Mutating a nanobody against an NlpC/P60 family protein

The target is an NlpC/P60 family protein from Enterobacterales.

Target sequence: STSEQQETGKSISRAQLRTGDLVLFRAGSTGRHVGIYLGNNQFVHASTSSGLTISSMDEPYWKKRYNEARRVLSRS

Starting nanobody, numbered sequentially along the chain: EVQLVESGGGVVQPGGSLRLSCAASGFTFSLDIMYWYRQAAGIERELIASIMILGITQYADSVKGRFTISRDNSENTMYLQMNSLRAEDTGLYYCVKDPLFEEAVGWGPDNYHWGQGTLVTVSS

Predicted starting complex, target first:
């Protein structure tokens, strides 16, 4: 059986986000866009038009497209 | 072409120190997320440290307080300073680049760029 998960990181609720968590949005050409959470509902990501950019998860565009978050390394 | 070349592995006594280096080329080093992974014989690869833009670092509990990840953007080199080494730290250590900001790639280690590894042996 293949019950073992091969995922990088843990799924993290919006309320438990910390700096360094990955935030995923339903956006971009593949339907998946990834950023790094910086705190204060801000994240850094690669914009197709501007390169590396800081945006807010409270902006309507990103709020509407938010999917999930993941933490690559767990705290003990 | 992304190239990652690890060096600095060797044989060291318990309690000793080593500093691993990863020379990187073929991408904009300062903008990427990089990792150190390790693999002991018969065990799946373990993510032990990450370094992100803006200097954000994270560590696995097994190495926290003993290992320090860093990078020198002017030299396109990532480092892992390993102190207070233990026998269980023995393994092959990999420098890894996450393609997070690369278009149209999936999640997880199958999509990462991996170095060849450098062997660390902790034995008396």
């Amino acid at each position: 059986s293949t019950s073992e998960q091969q995922e990088t990181g843990k799924s993290i609720s919006r309320a438990q986000l910390r700096t360094g968590d990955l935030v995923l949005f339903r956006a971009g050409s593949t339907g998946r866009h990834v950023g790094i959470y910086l705190g204060n509902n801000q994240f850094v990501h690669a914009s197709t038009s501007s390169g590396l950019t800081i945006s807010s998860m409270d902006e309507p565009y990103w709020k509407k497209r938010y999917n999930e978050a993941r933490r690559v390394l767990s705290r003990s | 072409e992304v190239q990652l070349v690890e060096s600095g592995g060797g044989v060291v006594q318990p309690g000793g120190s080593l500093r691993l280096s990863c020379a990187a080329s073929g991408f904009t080093f300062s903008l990427d997320i990089m990792y150190w992974y390790r693999q002991a014989a018969g065990i799946e690869r373990e993510l032990i440290a990450s370094i992100m833009i803006l200097g954000i670092t994270q560590y696995a509990d097994s190495v926290k307080g003993r290992f320090t990840i860093s990078r020198d953007n002017s030299e396109n080199t990532m480092y892992l300073q390993m102190n207070s080494l233990r026998a269980e730290d023995t393994g092959l250590y990999y420098c890894v680049k996450d393609p997070l900001f690369e278009e149209a790639v999936g999640w997880g280690p199958d999509n990462y760029h991996w170095g060849q590894g450098t062997l660390v042996t902790v034995s008396s």

All structures and binding outcomes here are computed predictions, not measurements.

1. We begin with valine in place of both Gln58 in the nanobody's CDR2 and Phe101 in CDR3. The starting design has no reliable placement on the target, so their contacts are unknown. The variant comes out behind in the prediction. It cannot be placed reliably either, which leaves no structural explanation, and the starting design remains the current lead.

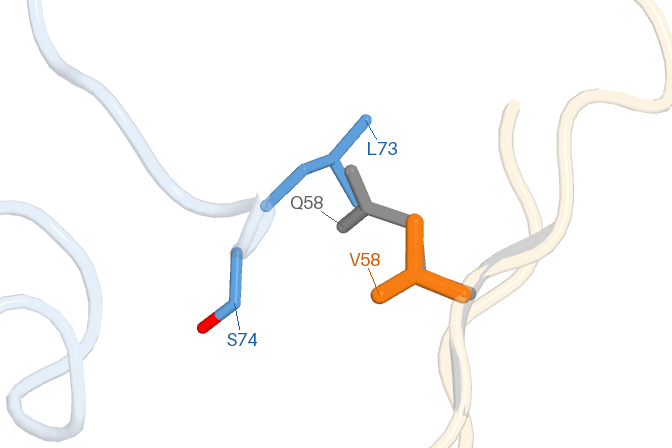
Valine (orange) in place of Gln58 (gray) near target Leu73 and Ser74 (blue), with the old binder overlaid on the new pose. Each close-up shows one of several predicted models, with close polar atoms joined by dashes; the text goes by what most predictions agree on, which may be fewer bonds.

2. Next come leucine in place of Ser50 in CDR2 and, in CDR3, glycine in place of Ala104 and glutamate in place of Asp110, again with no known contacts. Predicted binding is stronger, and this becomes the current lead. A defined pose emerges: Leu50 rests against target Val72 and Leu73, Gly104 grazes target Thr30, and Glu110 has no lasting partner. Matching leucine to a hydrophobic patch plausibly helps, though the three mutations share the credit.

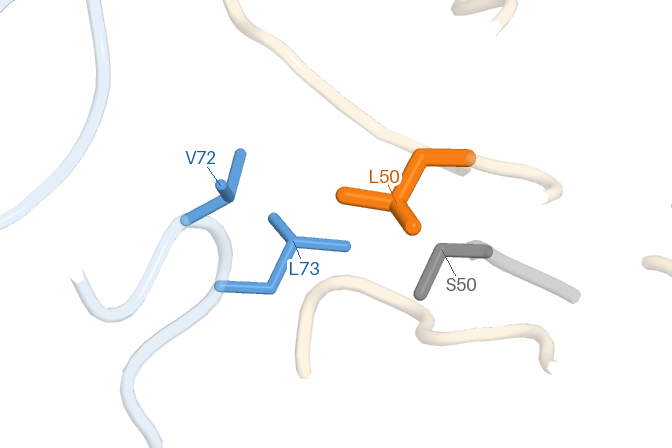
Leucine in place of Ser50, with target Val72 and Leu73.

3. This step puts leucine in place of Gln58 and tyrosine in place of CDR3's Glu103. Gln58 hydrogen-bonds to the backbone of target Gly20 and touches target Leu73, while Glu103 hydrogen-bonds to target Ser29 and lies against target Thr30. The pair is predicted to be severely damaging. No dependable pose remains, perhaps because leucine cannot make the glutamine's hydrogen bond and tyrosine is a poor geometric substitute for glutamate.

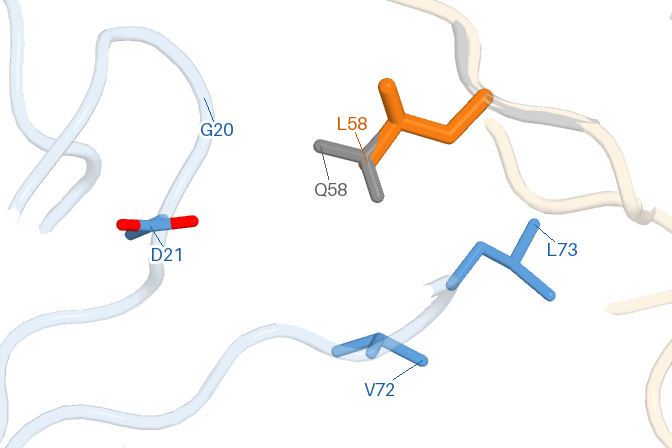
Leucine in place of Gln58, overlaid on the earlier pose, with target Gly20, Asp21, Val72 and Leu73.

4. Within CDR3, we try glycine in place of Leu100, which contacts target Val34, and asparagine in place of Glu103, the partner of target Ser29 and Thr30. Predicted binding is weaker, and the placement becomes uncertain. Glycine removes a hydrophobic side chain and loosens the loop, while asparagine shortens a polar one and drops its charge; either could be responsible.

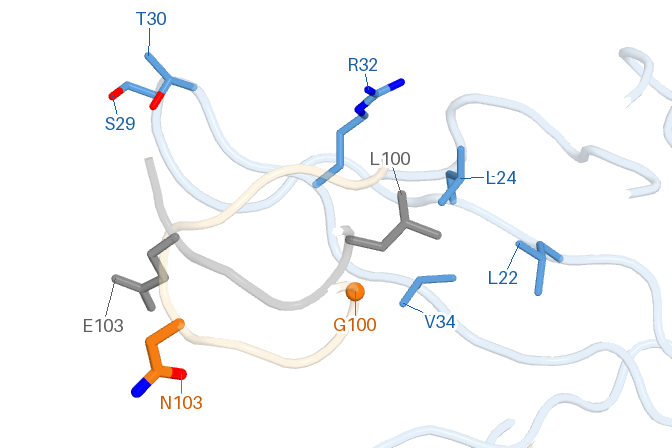
Glycine in place of Leu100 and asparagine in place of Glu103, with target Ser29, Thr30 and Val34.

5. Here we have valine in place of Leu50, phenylalanine in place of CDR2's Ile56, and, in CDR3, aspartate in place of Val105 and threonine in place of Pro109. On the target, the old residues respectively touch Val72 and Leu73, brush Ile36, make a backbone hydrogen bond to Arg32, and meet Glu4 and Glu7. The set is predicted to be tolerated, without a gain, and is not kept. In a shifted pose, Val50 keeps only target Val72, Phe56 skims target Ile36 and Leu38, and Asp105 disengages. Thr109, however, makes a backbone-to-backbone hydrogen bond with target Gln6, and joins binder Tyr35 and Tyr37 in engaging target Thr8. Gains and losses seem to cancel.

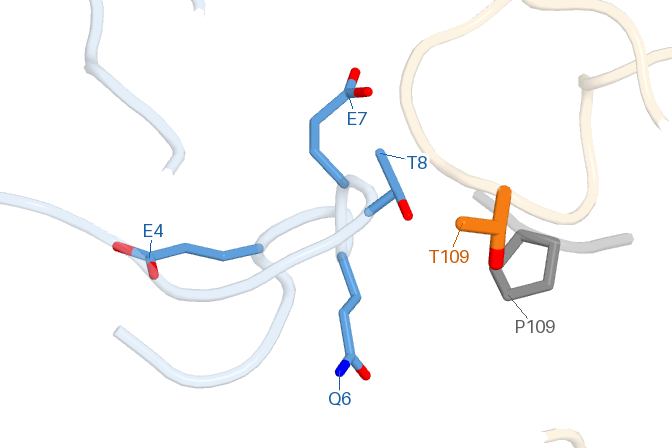
Threonine in place of Pro109, with target Glu4, Gln6, Glu7 and Thr8.

6. Leucine goes in place of CDR1's Ile33, methionine in place of Gln58, glutamine in place of CDR3's Trp107 and isoleucine in place of Pro109. Ile33 touches target Leu22, and Trp107 lies against target Leu24, Arg32 and Glu68; the other two sit as described above. The variant falls behind in the prediction and has no convincing pose. Losing the broad indole ring or the hydrogen bond from Gln58 could explain it.

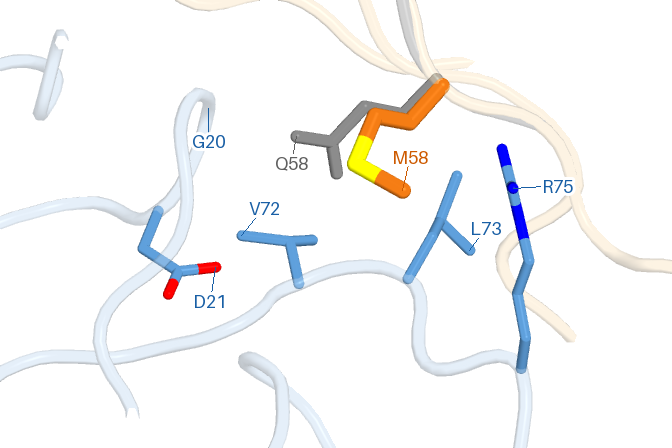
Methionine in place of Gln58, overlaid on the earlier pose, with target Gly20, Leu73 and Arg75.

7. We now put tyrosine in place of Leu50, tryptophan in place of Gly106, and arginine in place of both Trp107 and Glu110. Leu50 covers target Val72 and Leu73, Gly106 just reaches target Arg32 beside the binder's Trp107, and Glu110 has no regular contact. These mutations are predicted to destabilize the complex, and the pose is unresolved. The new rings may crowd the interface, and Arg107 would bring positive charge toward target Arg32.

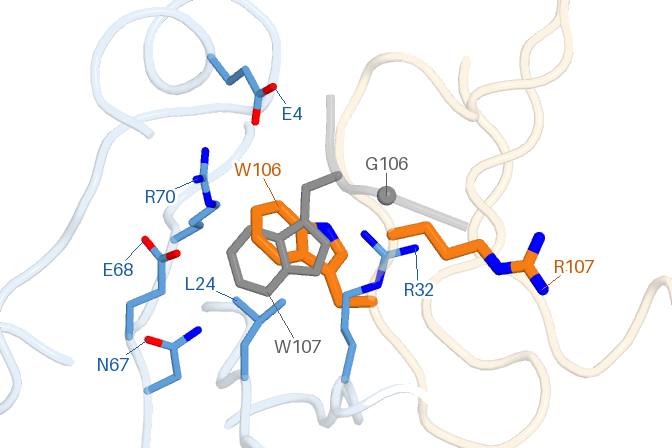
Tryptophan in place of Gly106 and arginine in place of Trp107, overlaid on the earlier pose, with target Leu24, Arg32 and Glu68.

8. This step has proline in place of Gly106 and tyrosine in place of Trp107, both neighbors of target Arg32. Predicted binding is essentially unchanged, so the current lead stays. Pro106 makes no persistent contact, while Tyr107 lies against target Arg32 and Val34. Gln58 loses its hydrogen bond to target Gly20, and Pro109 leaves target Glu7. Another aromatic ring can apparently serve at 107, and that hydrogen bond seems dispensable here.

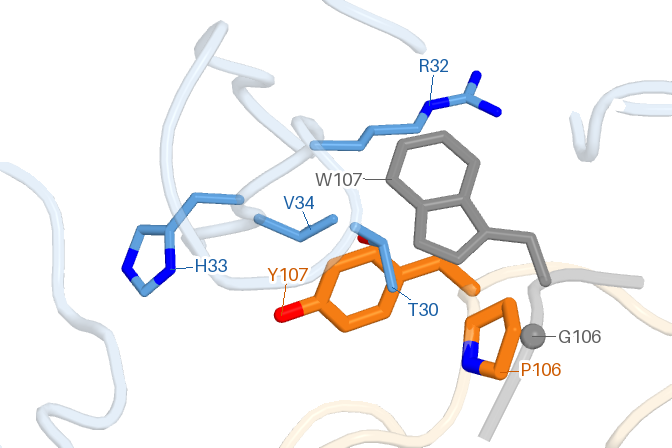
Proline in place of Gly106 and tyrosine in place of Trp107 near target Arg32 and Val34, with the old binder overlaid on the new pose.

9. Tyrosine in place of Trp107 returns, with glutamate in place of Gln58 and aspartate in place of both Pro99 and Pro109. In CDR3, Pro99 brushes target Arg32, and Pro109 meets target Glu4 and Glu7. The variant comes out far behind in the prediction, without a settled pose. Since Tyr107 is tolerated in step 8, suspicion falls on the acids: Asp109 could repel the target's glutamates, and removing two prolines may relax the loop.

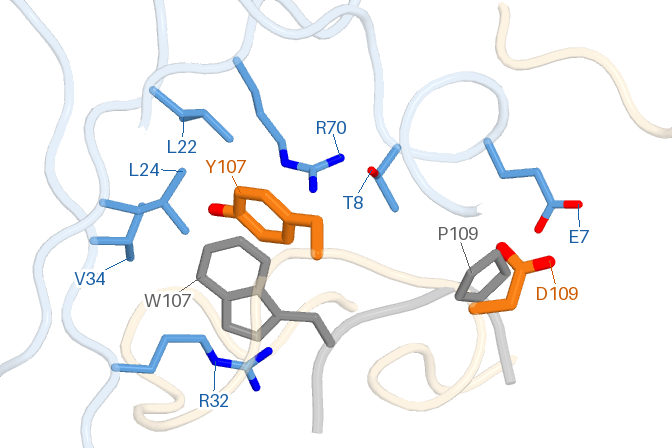
Tyrosine in place of Trp107 and aspartate in place of Pro109, overlaid on the earlier pose, with target Glu7, Leu24 and Arg32.

10. Next are asparagine in place of CDR2's Leu54, isoleucine in place of Phe101 and alanine in place of Gly104. The old residues touch target Val44, Val34 and, faintly, Thr30, respectively. Predicted binding is much weaker, and no trustworthy pose results. A polar amide probably suits target Val44 poorly, although the two CDR3 mutations may also disturb the fit.

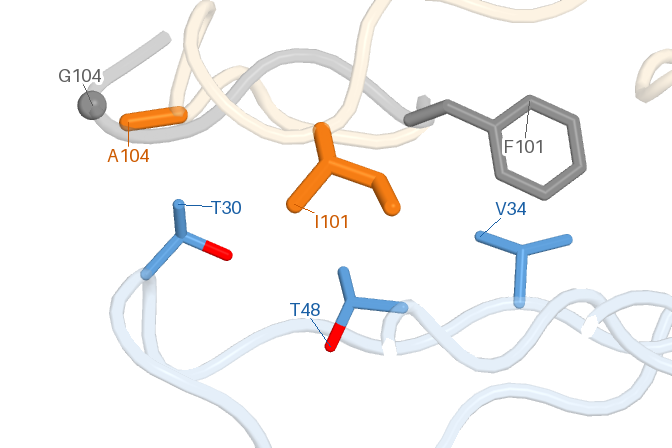
Isoleucine in place of Phe101 and alanine in place of Gly104, with target Thr30, Val34 and Thr48.

11. We try proline in place of Ile53, a CDR2 residue touching target Ile36, Val44 and Leu52, and isoleucine in place of Leu100, which touches target Val34. The pair is predicted to be advantageous and enters the current lead. Pro53 retains target Ile36 and Leu52, and Ile100 reaches target Leu22 as well as Val34. Leu54 gains target Leu38 and Phe101 gains target Ile36, though Pro109 leaves target Glu7. Together, the mutations seem to seat both loops better on the target's hydrophobic strands.

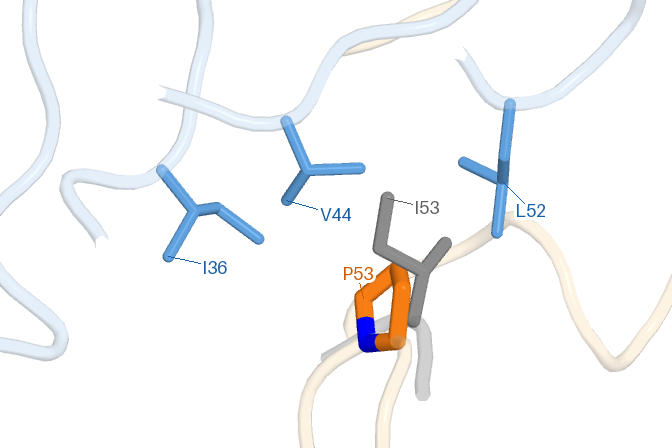
Proline in place of Ile53, with target Ile36, Val44 and Leu52.

12. Asparagine goes in place of CDR1's Leu31, which touches target Leu52, and leucine in place of Phe101, now against target Val34, Ile36 and Ala46. This variant comes out ahead in the prediction and becomes the current lead. Asn31 still meets target Leu52, and Leu101 lies along target Val34, Gly35 and Ile36, while Ile100 loses target Leu22. Leucine may fit this strand better than a ring, or position 31 may favor a polar residue.

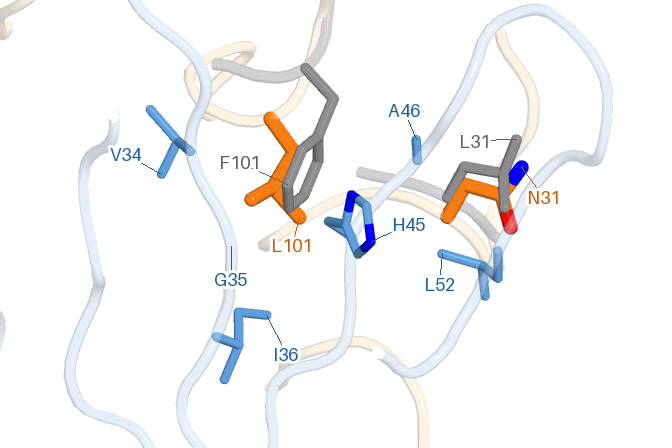
Leucine in place of Phe101 and asparagine in place of Leu31, with target Val34, Gly35, Ile36 and Leu52.

13. This step puts aspartate in place of Glu103, now hydrogen-bonded to target His33, and proline in place of Gly106, which grazes target Arg32. The pair is predicted to destabilize the complex greatly. Asp103 finds no steady partner, and Pro106 only brushes target Arg32. The pose shifts, bringing binder Ile33 and Met52 onto target Val34 but separating Asn31 from target Leu52 and Leu50 from target Val72. Perhaps the shorter acid on a stiffer loop fails to anchor CDR3 in this setting.

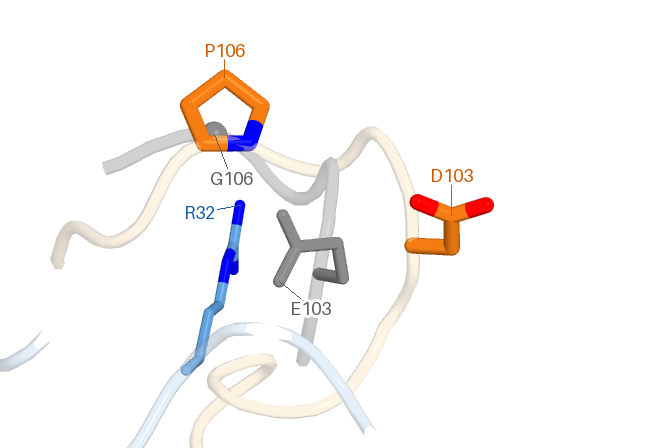
Aspartate in place of Glu103 and proline in place of Gly106 near target Arg32, with the old binder overlaid on the new pose.

14. In CDR3, we put leucine in place of Ile100, which contacts target Val34, and serine in place of Gly108, which skims target Gln6 and Thr8. Predicted binding weakens. Leu100 keeps target Val34 and Trp107 gains target Leu22, but Ser108 has no lasting contact. Leu101 also loses target Val34 and Ile36, and Leu54 loses target Val44, so the cost probably lies in disturbed packing elsewhere.

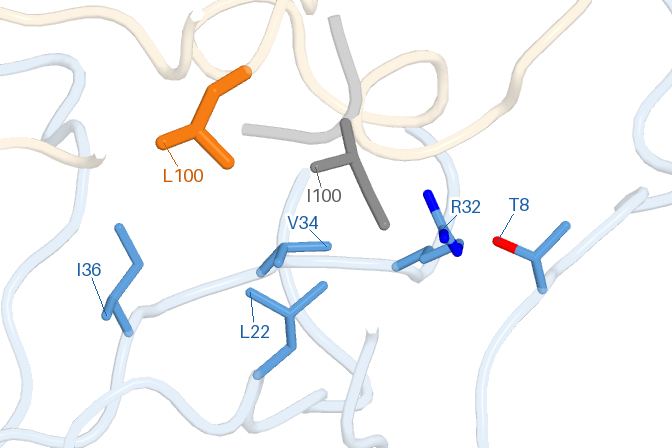
Leucine in place of Ile100, with target Leu22, Val34 and Ile36.

15. Aspartate in place of Glu103 and proline in place of Gly106 return, alongside tyrosine in place of CDR1's Asp32 and isoleucine in place of CDR2's Thr57, two residues without steady target contacts. The combination is predicted to stabilize the complex, and all four join the current lead. Asp103 now hydrogen-bonds to both the backbone and side chain of target Ser29. Pro106 grazes target Arg32, and Pro109 eases away from target Gln6. Tyr32 and Ile57 are the only differences from step 13, yet neither engages the target consistently. They may reshape the loops, but their contacts do not explain the reversal.

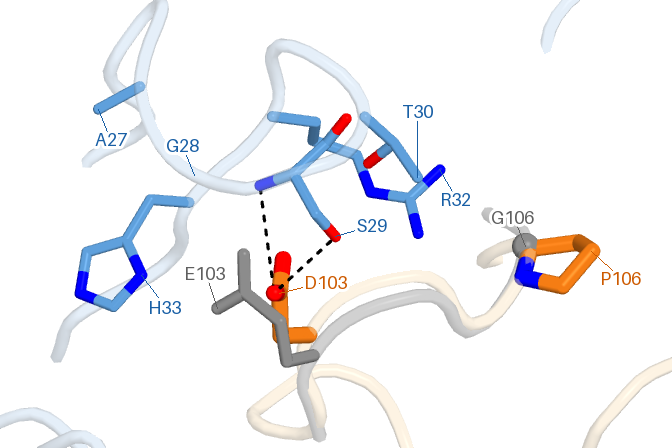
Aspartate in place of Glu103 and proline in place of Gly106, with target Ser29, Thr30, Arg32 and His33.

16. Next come glutamate in place of Gln58, tyrosine in place of Trp107, and aspartate in place of both Pro106 and Pro109. Gln58 touches target Leu73, Trp107 meets target Gln5, Leu24 and Arg32, and the prolines lightly contact target Arg32, Gln6 and Glu7. Predicted binding is far weaker, with no clear placement. As in step 9, added negative charge and lost proline rigidity are plausible causes.

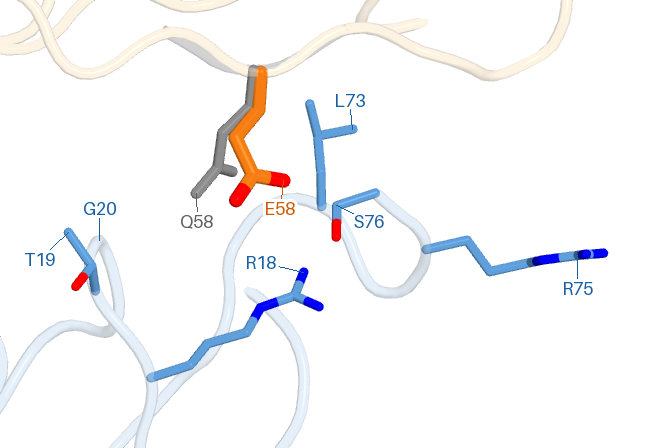
Glutamate in place of Gln58, overlaid on the earlier pose, with target Gly20, Leu73 and Arg75.

17. We try phenylalanine in place of Gln58, methionine in place of Trp107 and threonine in place of Gly108. The first two have the contacts just described, and Gly108 brushes target Thr8. The set is predicted to be highly damaging, and the model cannot place the binder with confidence. Methionine lacks the flat face that lies against target Arg32, and the other two substitutions may be too bulky.

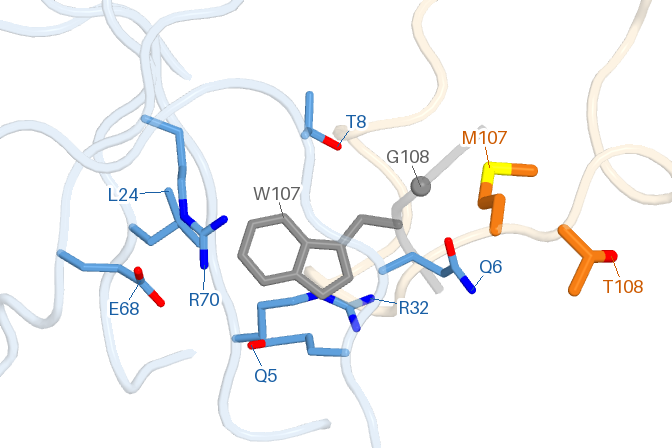
Methionine in place of Trp107 and threonine in place of Gly108, overlaid on the earlier pose, with target Gln5, Thr8, Leu24 and Arg32.

18. Lysine goes in place of Asn31, glutamate in place of Asp103 and alanine in place of Gly104. Asn31 hydrogen-bonds to the backbone of target Ser50 and touches target Leu52, Asp103 holds target Ser29, and Gly104 skims target Thr30 and Arg32. The variant comes out behind in the prediction. Lys31 keeps only target Leu52, Glu103 hydrogen-bonds to target His33, and Ala104 grazes target Thr30. The bond to histidine apparently does not make up for those lost at the two serines.

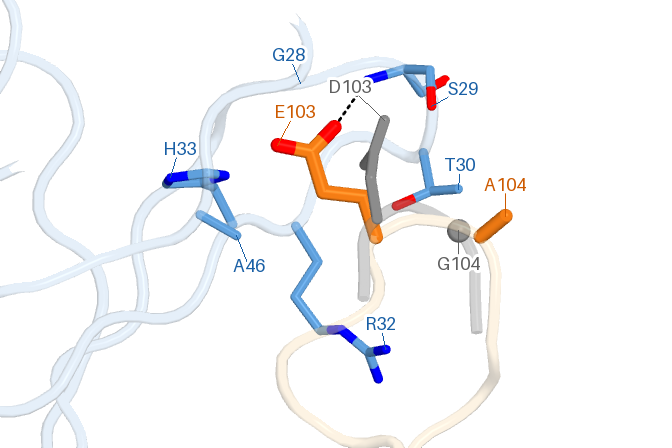
Glutamate in place of Asp103 and alanine in place of Gly104, with target Ser29, Thr30 and His33.

19. This step has aspartate in place of Leu54, which rests on target Leu38 and Val44, and serine in place of Trp107, which covers target Gln5, Leu24 and Arg32. Predicted binding is much weaker, and no reliable pose survives. A charge facing a hydrophobic patch and the loss of a large aromatic surface are both likely to be costly.

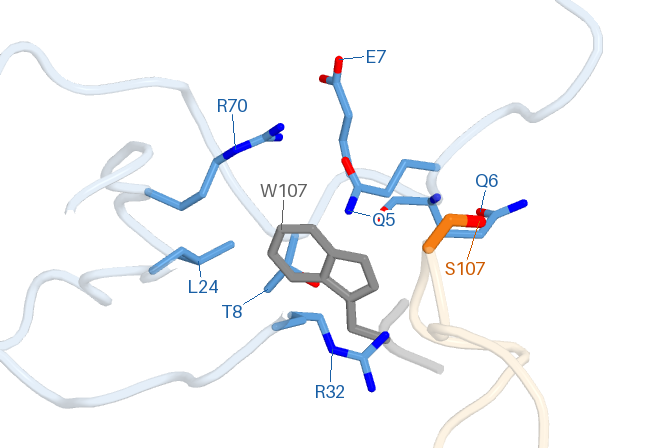
Serine in place of Trp107, overlaid on the earlier pose, with target Gln5, Leu24 and Arg32.

The best design is the one from step 15. It comes out far ahead of the start in the prediction, and its interface is modeled with moderate confidence. It carries Leu50, Gly104 and Glu110 from step 2, Pro53 and Ile100 from step 11, Asn31 and Leu101 from step 12, and Tyr32, Ile57, Asp103 and Pro106 from step 15.

Final sequence: EVQLVESGGGVVQPGGSLRLSCAASGFTFSNYIMYWYRQAAGIERELIALIMPLGIIQYADSVKGRFTISRDNSENTMYLQMNSLRAEDTGLYYCVKDPILEDGVPWGPENYHWGQGTLVTVSS

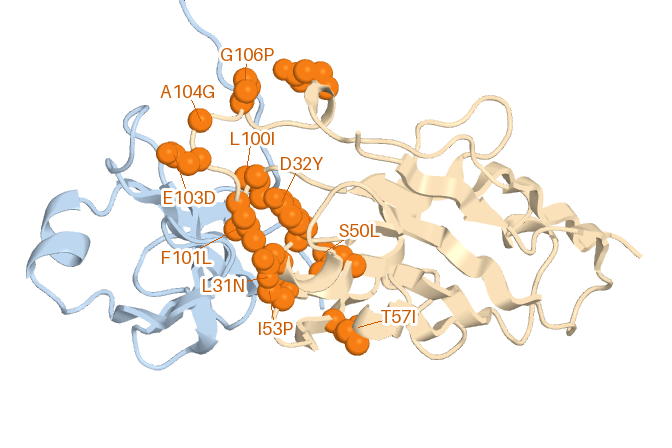
The final complex, with the target pale blue, the binder pale orange and side chains that differ from the start as orange spheres.

The predictions favor a binder that covers the target's hydrophobic strands with nonpolar, largely aliphatic side chains. Binder Ile100 and Leu101 meet target Val34; binder Ile33, Met52, Pro53 and Leu101 gather around target Ile36; and binder Leu54 covers target Leu38 and Val44. Binder Leu47, Leu50 and Gln58 share a second patch at target Val72 and Leu73. In the framework, Asp61 adds a salt bridge to target Arg75, and Lys64 a hydrogen bond to the backbone of target Ser76.

At the target's loops, the predictions favor short hydrogen-bonding side chains: Asn31 for target Ser50, and Asp103 for target Ser29, although Asp103 with Pro106 comes out ahead only alongside Tyr32 and Ile57. They also favor an aromatic ring at binder position 107 against target Arg32, with glycines retained at 104 and 108. They disfavor polar residues at binder position 54, nonaromatic residues at 107, acids in place of the CDR3 prolines, and every tested replacement of Gln58. Because the mutations always come in groups, each of these preferences is an inference from combinations.